# Shaping a minibinder against the sigma factor SigJ

SigJ from Pseudomonadota is an ECF sigma factor, a protein that directs RNA polymerase to particular promoters. The site studied here spanned several helices and loops, with hydrophobic side chains lying among charged ones.

Target sequence: MNEQPAHQFDHWRRYLTGVAYRMLGSVTEAEDVVQDAYLRWHHADHLSVDDVRAYLTTVTSRLCLDRLRAAHRQREVYDGPWLPEPIVESQDTPAGAEALASDVSFALMLALERLSPLERAAFLLHDVFGLDFSQVAVSLERSEASCRQLASRARKRVQAERPRYEVSSSEHNQLTDRFFDAARSGDVATLKALLSENAILHTDGGGKRIAARRLILGADRISRFFEGVARKSASPSPRWVKAVFVNGLPGWLTIEQDGLPQITTLDVVDGRIQSVYVVRNPDKLRHLAGHLPELRV

The starting minibinder, 74 residues long: MRRYSPSLRRFLRFLERRNREAYEAYVEFLEESGDERTVQRALFAFMLASEGEMWEIIIELQKAFFRFLEEEAR

Computed backbone of the complex, before any changes:
């Protein structure tokens, strides 16, 4: 009997991590929130809980909102482009039941980051995670009318961003491979051919590793950025590379020549690279230790 | 049929019994994509690509998916 409440929580653990990750943009903090939610579940009167998923979602959402309120100043002064902590999966792992928690693209996570914490929560709980507005109202401690307005504003902002997600494409895989090779060799002509004219490069060093402090706009500037990086490198190759999925899209996990990990992934629109994402901030890569051959982070 | 994981096939049967219109829309999306990793990833990508009335159908798919997960927990 006592083991059934722990089993119930474990059934929802991946789901709750998905809720927290979308709220916080951090795998590490999402895991901490889910652990805190487990402790609250452990001490709950389980017989009084009618809807276990709704209860656990409420607890998790409130914990996330507390963290967002506490961290708002650090978000305002972040050094350089902000990217979420990447969710990384091996490309060798088949899809299955254990992956029922959703992944989200970097583009969507950036759109969610622009929402207020309450707008983000209302949108996620209702439109993404399927709670009724009466349940959302309980979770957010707001009226149903307020929750409807919050979700409506959030939906309009997300739809206006129209974050693209290519579900399947050997073309996407080919572009990702060609980009990786061209960027490492500093091949400006190939990079210009692969990139959209209005492409954007996001490099997140967090002020802790060398990275561009602003977005790099346009295929020409991006191509010359990688040309410059290639000229400064003692070797065109990383020490180690693994093809992975990054938030559901093809990408690479590398150990760079300085021994530190890096994540690279792309958005592709109409057969051209629209966005390049490079995560270099060590604080956002610590959770990847299990994917690395040697733990050097 | 053999392209889909066991969990996706169970969800598709669950959905077909409960909402034929949503089931047909989702299967069409899966066939067009040609490469599915998870039910949840497919639903989320479909939601982001959709507009208008289809957004409402996707909300119903999400609700059905979470009911499916609740039934799987029993």
């Amino acid at each position: 009997m006592n083991e059934q409440p722990a089993h119930q929580f474990d059934h929802w653990r991946r789901y709750l991590t998905g809720v927290a990750y979308r709220m916080l943009g951090s795998v590490t903090e999402a895991e901490d929130v889910v652990q805190d939610a487990y402790l609250r579940w452990h001490h709950a009167d389980h017989l009084s809980v009618d809807d276990v998923r709704a209860y656990l979602t409420t607890v998790t959402s409130r914990l996330c909102l507390d963290r967002l309120r506490a961290a708002h100043r650090q978000r305002e002064v972040y050094d350089g482009p902000w990217l979420p902590e990447p969710i990384v999966e091996s490309q060798d792992t088949p899809a299955g039941a254990e992956a029922l928690a959703s992944d989200v693209s970097f583009a969507l996570m950036l759109a969610l980051e622009r929402l207020s914490p309450l707008e983000r929560a209302a949108f996620l709980l209702h439109d993404v995670f399927g709670l009724d507005f009466s349940q959302v109202a309980v979770s957010l401690e707001r009226s149903e009318a307020s929750c409807r307005q919050l979700a409506s504003r959030a939906r309009k902002r997300v739809q206006a961003e129209r974050p693209r997600y290519e579900v399947s494409s050997s073309e996407h895989n080919q572009l990702t491979d060609r980009f990786f090779d061209a960027a490492r060799s500093g091949d400006v002509a190939t990079l210009k051919a692969l990139l959209s004219e209005n492409a954007i490069l996001h490099t997140d060093g967090g002020g802790k590793r060398i990275a561009a402090r602003r977005l790099i706009l346009g295929a020409d500037r991006i191509s010359r950025f990688f040309e410059g990086v290639a000229r400064k490198s003692a070797s065109p190759s990383p020490r180690w590379v693994k093809a992975v999925f990054v938030n559901g899209l093809p990408g690479w996990l590398t150990i760079e020549q300085d021994g530190l990990p890096q994540i690279t992934t792309l958005d592709v629109v109409d057969g051209r690279i629209q966005s390049v994402y490079v995560v270099r901030n060590p604080d956002k890569l610590r959770h990847l230790a299990g994917h690395l051959p040697e733990l050097r982070v | 049929m053999r392209r889909y994981s066991p969990s996706l096939r169970r969800f598709l049967r669950f959905l077909e019994r409960r909402n034929r219109e949503a089931y047909e829309a989702y299967v069409e999306f899966l066939e067009e994509s040609g490469d599915e990793r998870t039910v949840q990833r497919a639903l989320f990508a479909f939601m982001l690509a959709s507009e208008g009335e289809m957004w409402e159908i996707i909300i119903e798919l999400q609700k059905a998916f979470f009911r499916f997960l609740e039934e799987e927990a029993r």

All structures and outcomes below were computed, and none was measured in an experiment.

## The start of the binder's helix 3

The first design, S33G with R41S, ranked better than the start and became the running best. In helix 3, binder Arg41 had formed salt bridges with target Glu89 and Asp103. Serine instead hydrogen-bonded to the Asp103 backbone, while binder Met47 gained contact with target Asp127. Glycine at loop position 33 gave up only a faint contact. A small polar residue may suit the backbone of this target loop, but neither edit was tested alone.

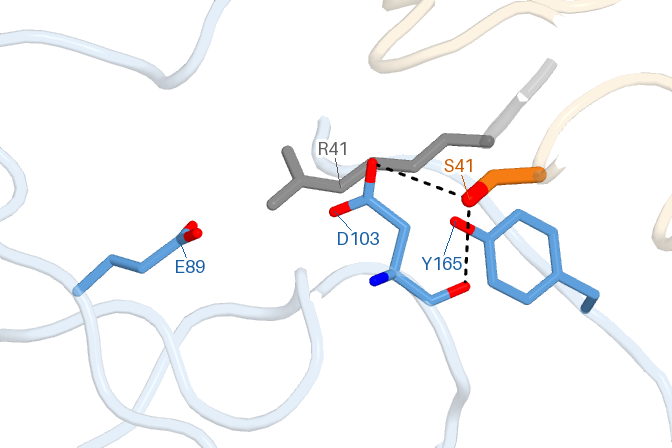
R41S beside target Glu89, Asp103 and Tyr165, with the old side chain gray, the new one orange and target residues blue. These views use one predicted model apiece and draw its polar contacts as dashes; only those that persist from model to model count as bonds in the text.

S7V with S41Y was predicted to be neutral and was not kept. In helix 1, valine replaced a hydrogen bond to target Glu98 with simple packing. Binder Tyr41 still lay against target Asp103 but lost the backbone hydrogen bond, suggesting that neither this bond nor a small side chain was essential.

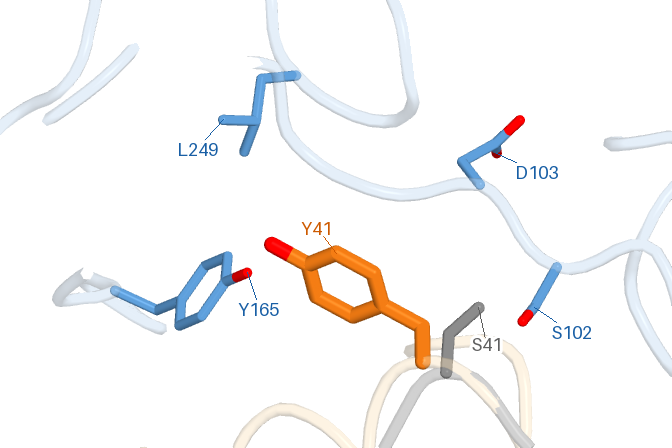
S41Y among target Ser102, Asp103, Tyr165 and Leu249.

## Helix 4 and the loops flanking helix 3

T38P, E51Y and F65T together ranked far worse. Binder Thr38 had made a backbone hydrogen bond with target Ala97, whereas loop residue Glu51 and helix 4 residue Phe65 only grazed the target. Proline lacks an amide hydrogen and restricts the backbone, so it may have disturbed its loop. This design could not be placed reliably on SigJ, leaving its new contacts unknown.

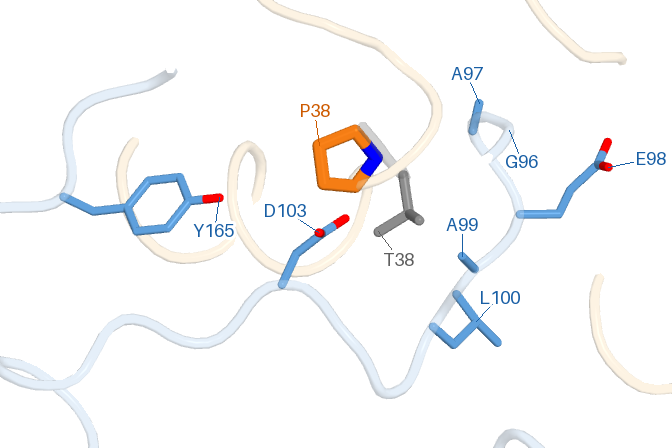
T38P overlaid on the earlier pose, near target Ala97, Glu98 and Leu100.

D35Y with F66V was predicted to impair binding severely. Binder loop residue Asp35 had scarcely reached the target, but Phe66 in helix 4 had rested against target Tyr15, Arg53 and Phe129. No dependable complex emerged. Valine was plausibly too short to replace a ring among these aromatic and cationic neighbours.

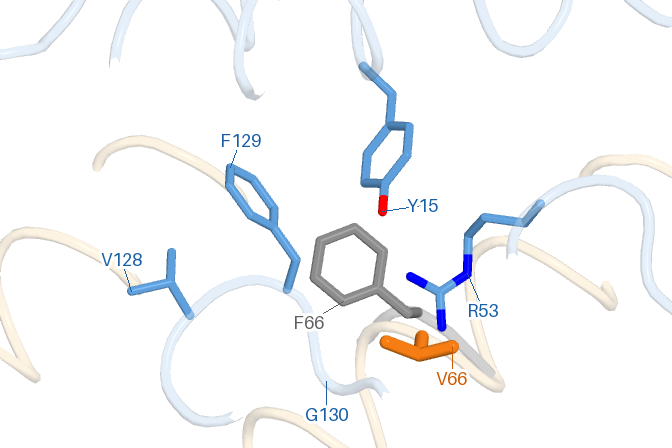
F66V overlaid on the earlier pose, facing target Tyr15, Arg53 and Phe129.

The combination of D35M, L48I, E51I and F66I ranked far worse, and its placement was uncertain. Besides changing two marginal loop contacts, it altered binder Leu48, which had touched target Leu108, and removed the ring at position 66. Isoleucine is hydrophobic but branches close to the backbone, so its shape may have fitted these helical positions poorly.

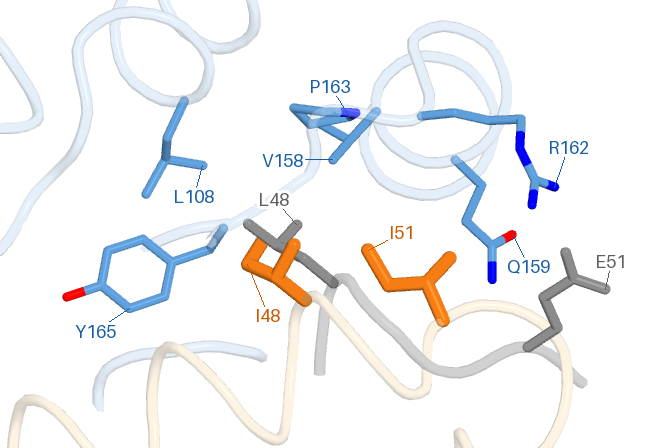
L48I and E51I overlaid on the earlier pose, near target Leu108, Gln159 and Arg162.

S41W with Q62S was predicted to be strongly deleterious, and no trustworthy arrangement was found. The edits removed the hydroxyl that bonded to target Asp103 and shortened a helix 4 side chain lying on target Val128. Since tyrosine had been tolerated at binder position 41, bulk alone was an incomplete explanation. Tryptophan's larger ring system or the loss of glutamine could have mattered.

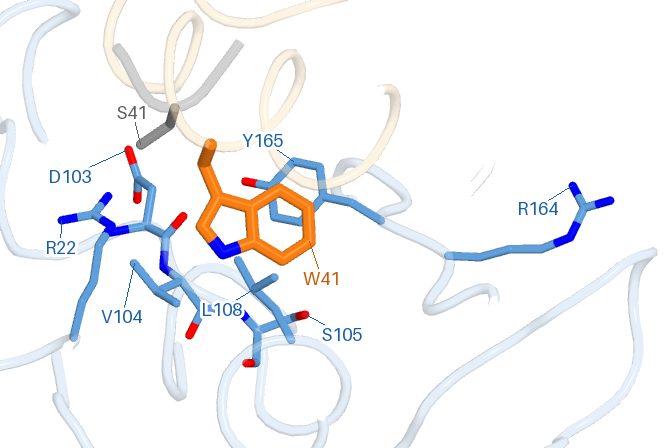
S41W overlaid on the earlier pose, with target Asp103, Val104, Ser105 and Tyr165.

A design carrying D35E, F65T and E70D ranked far worse. In helix 4, binder Glu70 had touched target Trp12 and formed a salt bridge with target Arg53, despite the nearby like charge of target Asp51. The shorter aspartate might not have reached the arginine, although the lack of a reliable structure and the two accompanying edits left this open.

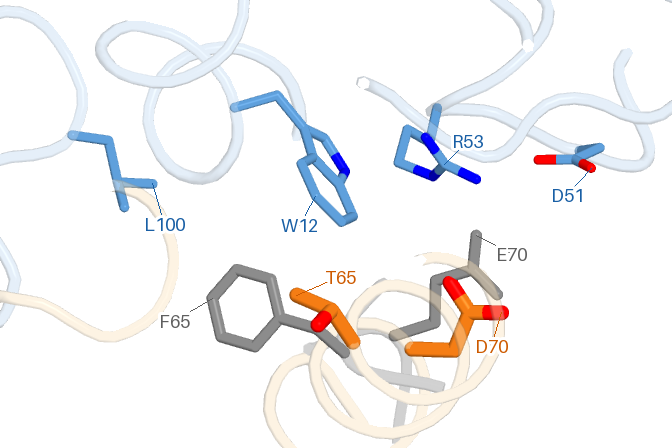
E70D and F65T overlaid on the earlier pose, with target Trp12, Asp51, Arg53 and Leu100.

## Around the loop leading into helix 3

R37V with E56A was predicted to impair binding greatly. From its loop, binder Arg37 had paired with target Asp103, touched Phe245 and hydrogen-bonded to the Gly248 backbone. Binder Glu56 in helix 4 had only brushed target Arg155. The new geometry was unresolved, but valine offers neither arginine's charge nor its hydrogen bond donors, a likely cost.

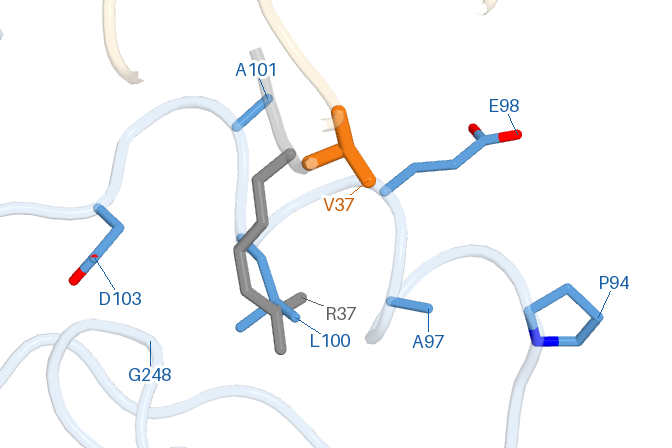
R37V with target Leu100, Asp103 and Gly248.

D35E with A45I ranked worse. Binder Glu35 stayed peripheral, and Ile45 in helix 3 met target Tyr165 just as alanine had. Farther away, binder Gln62 lost contact with target Val128. The contacts at the edited positions did not explain the decline.

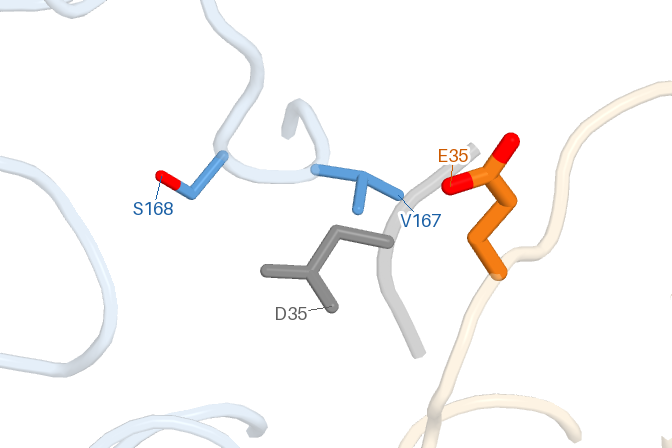
D35E beside target Val167 and Ser168.

Together, R37Q, T38S and Q62S were predicted to be deleterious. Neutral glutamine could not preserve the salt bridge to target Asp103, and binder Ser62 had less reach toward target Val128. Serine could in principle have kept position 38's backbone bond to target Ala97, but the complex was too uncertain to tell.

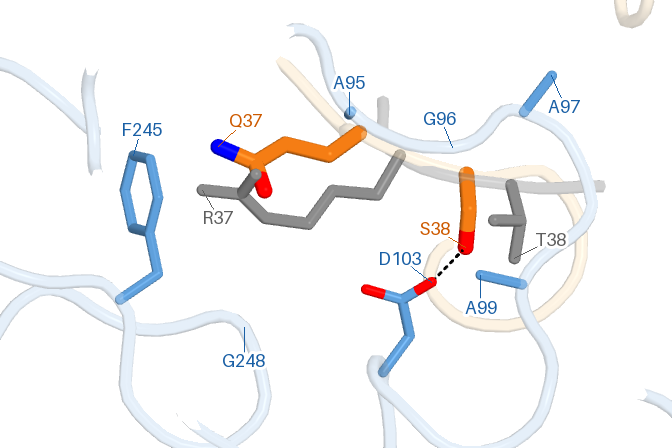
R37Q and T38S near target Ala97, Asp103, Phe245 and Gly248.

## The surface around target Phe123 to Phe129

T38F, Q40S, F44M and W55Y ranked far better, and all four entered the running best. In helix 4, binder Tyr55 kept tryptophan's hydrogen bond to target Asp127 and contact with Arg155, while leaving Phe123 and Gln159. In helix 3, binder Met44 retained target Leu108 and Val128 but also left Phe123, which binder Leu48 now reached.

In the loop, binder Phe38 preserved the backbone bond to target Ala97, and Ser40 gave up contact with target Leu100. Binder Ser41 gained hydrogen bonds to the backbones of target Asp103 and Ser105, while binder Met47 lost target Asp127. Smaller side chains may have let helix 3 settle more favorably, though no single edit could be credited.

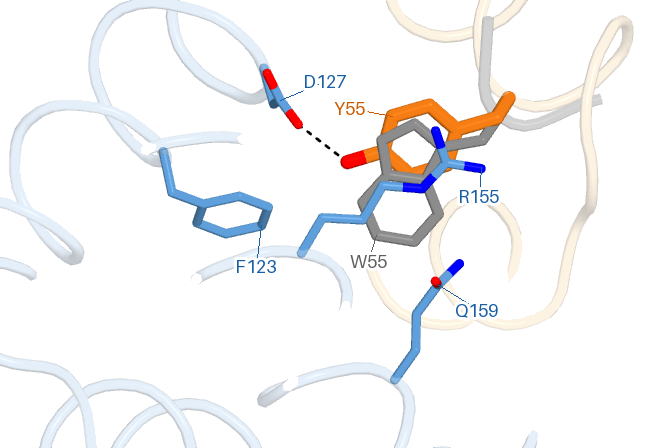
W55Y among target Phe123, Asp127, Arg155 and Gln159.

The set S40H, L48F, K63L and F65I was predicted to be highly deleterious and gave no credible placement. Binder Leu48 had nestled among target Phe123, Val158, Gln159 and Pro163, where phenylalanine may have been too bulky. In helix 4, K63L removed the charge that paired with target Asp132. Binder positions 40 and 65 had made little or no contact.

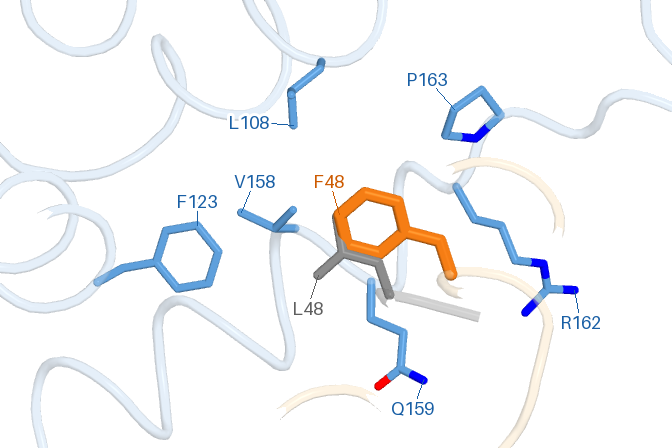
L48F with target Phe123, Val158, Gln159 and Pro163.

E32S, V39L and M44L were predicted to improve binding and were carried forward. In the loop, binder Leu39 kept valine's contacts with target Leu100 and Phe129 and added Val128, though a backbone bond to target Arg22 disappeared. Binder Leu44 held target Val128 but not Leu108, and binder Leu48 lost target Pro163. Binder Ser32 in helix 2 made no lasting contact. The longer side chain at position 39 may have covered the hydrophobic patch more fully.

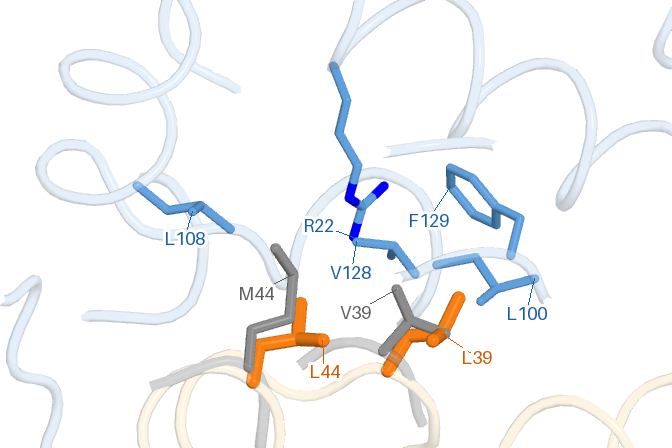
V39L and M44L near target Leu100, Leu108, Val128 and Phe129.

F38Y with F66Y ranked worse. Binder Tyr38 lost phenylalanine's faint contacts, Tyr66 kept the same three target neighbours, and Ser41 gained a bond to the backbone of target Val104. These contacts offered no clear cause, although partly burying a new hydroxyl could have carried a cost.

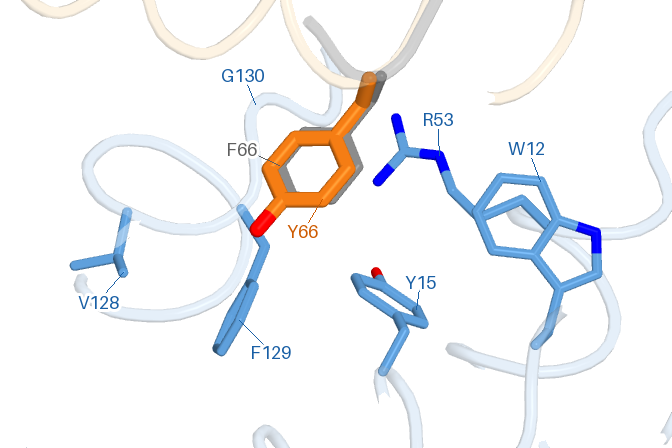
F66Y facing target Tyr15, Arg53 and Phe129.

## The whole interface

The best design overall carried E32S, S33G, T38F, V39L, Q40S, R41S, F44L and W55Y. It ranked far better than the start, and its interface was predicted with confidence.

Final sequence: MRRYSPSLRRFLRFLERRNREAYEAYVEFLESGGDERFLSSALLAFMLASEGEMYEIIIELQKAFFRFLEEEAR

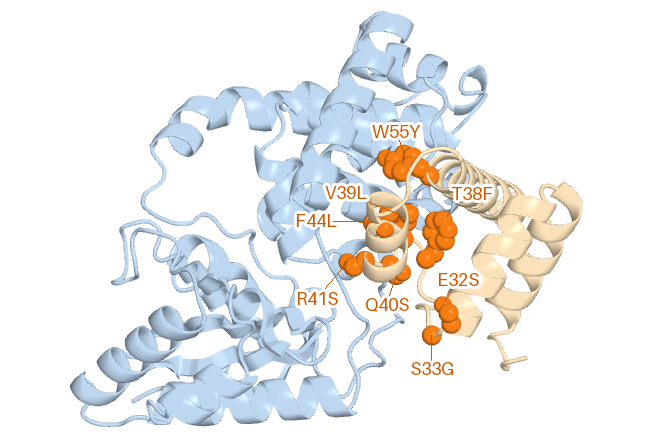
The final complex, with the target pale blue, the binder pale orange and side chains that differ from the start as orange spheres.

The predictions favored leucines at binder positions 39, 44 and 48, covering target Leu100, Phe123, Val128 and Phe129, and phenylalanine at 66 against target Tyr15 and Arg53. Around these, they favored binder Ser41 bonding to the target backbone and Tyr55 bonding to target Asp127. Long charged side chains completed the interface, with binder Arg37, Glu56, Lys63 and Glu70 pairing with target Asp103, Arg155, Asp132 and Arg53, respectively.

The predictions disfavored designs that removed or shortened those charged residues, shortened binder Gln62, replaced Leu48, Phe65 or Phe66, or introduced Pro38 or Trp41. Because every design combined edits, each of these single-position preferences remained an inference.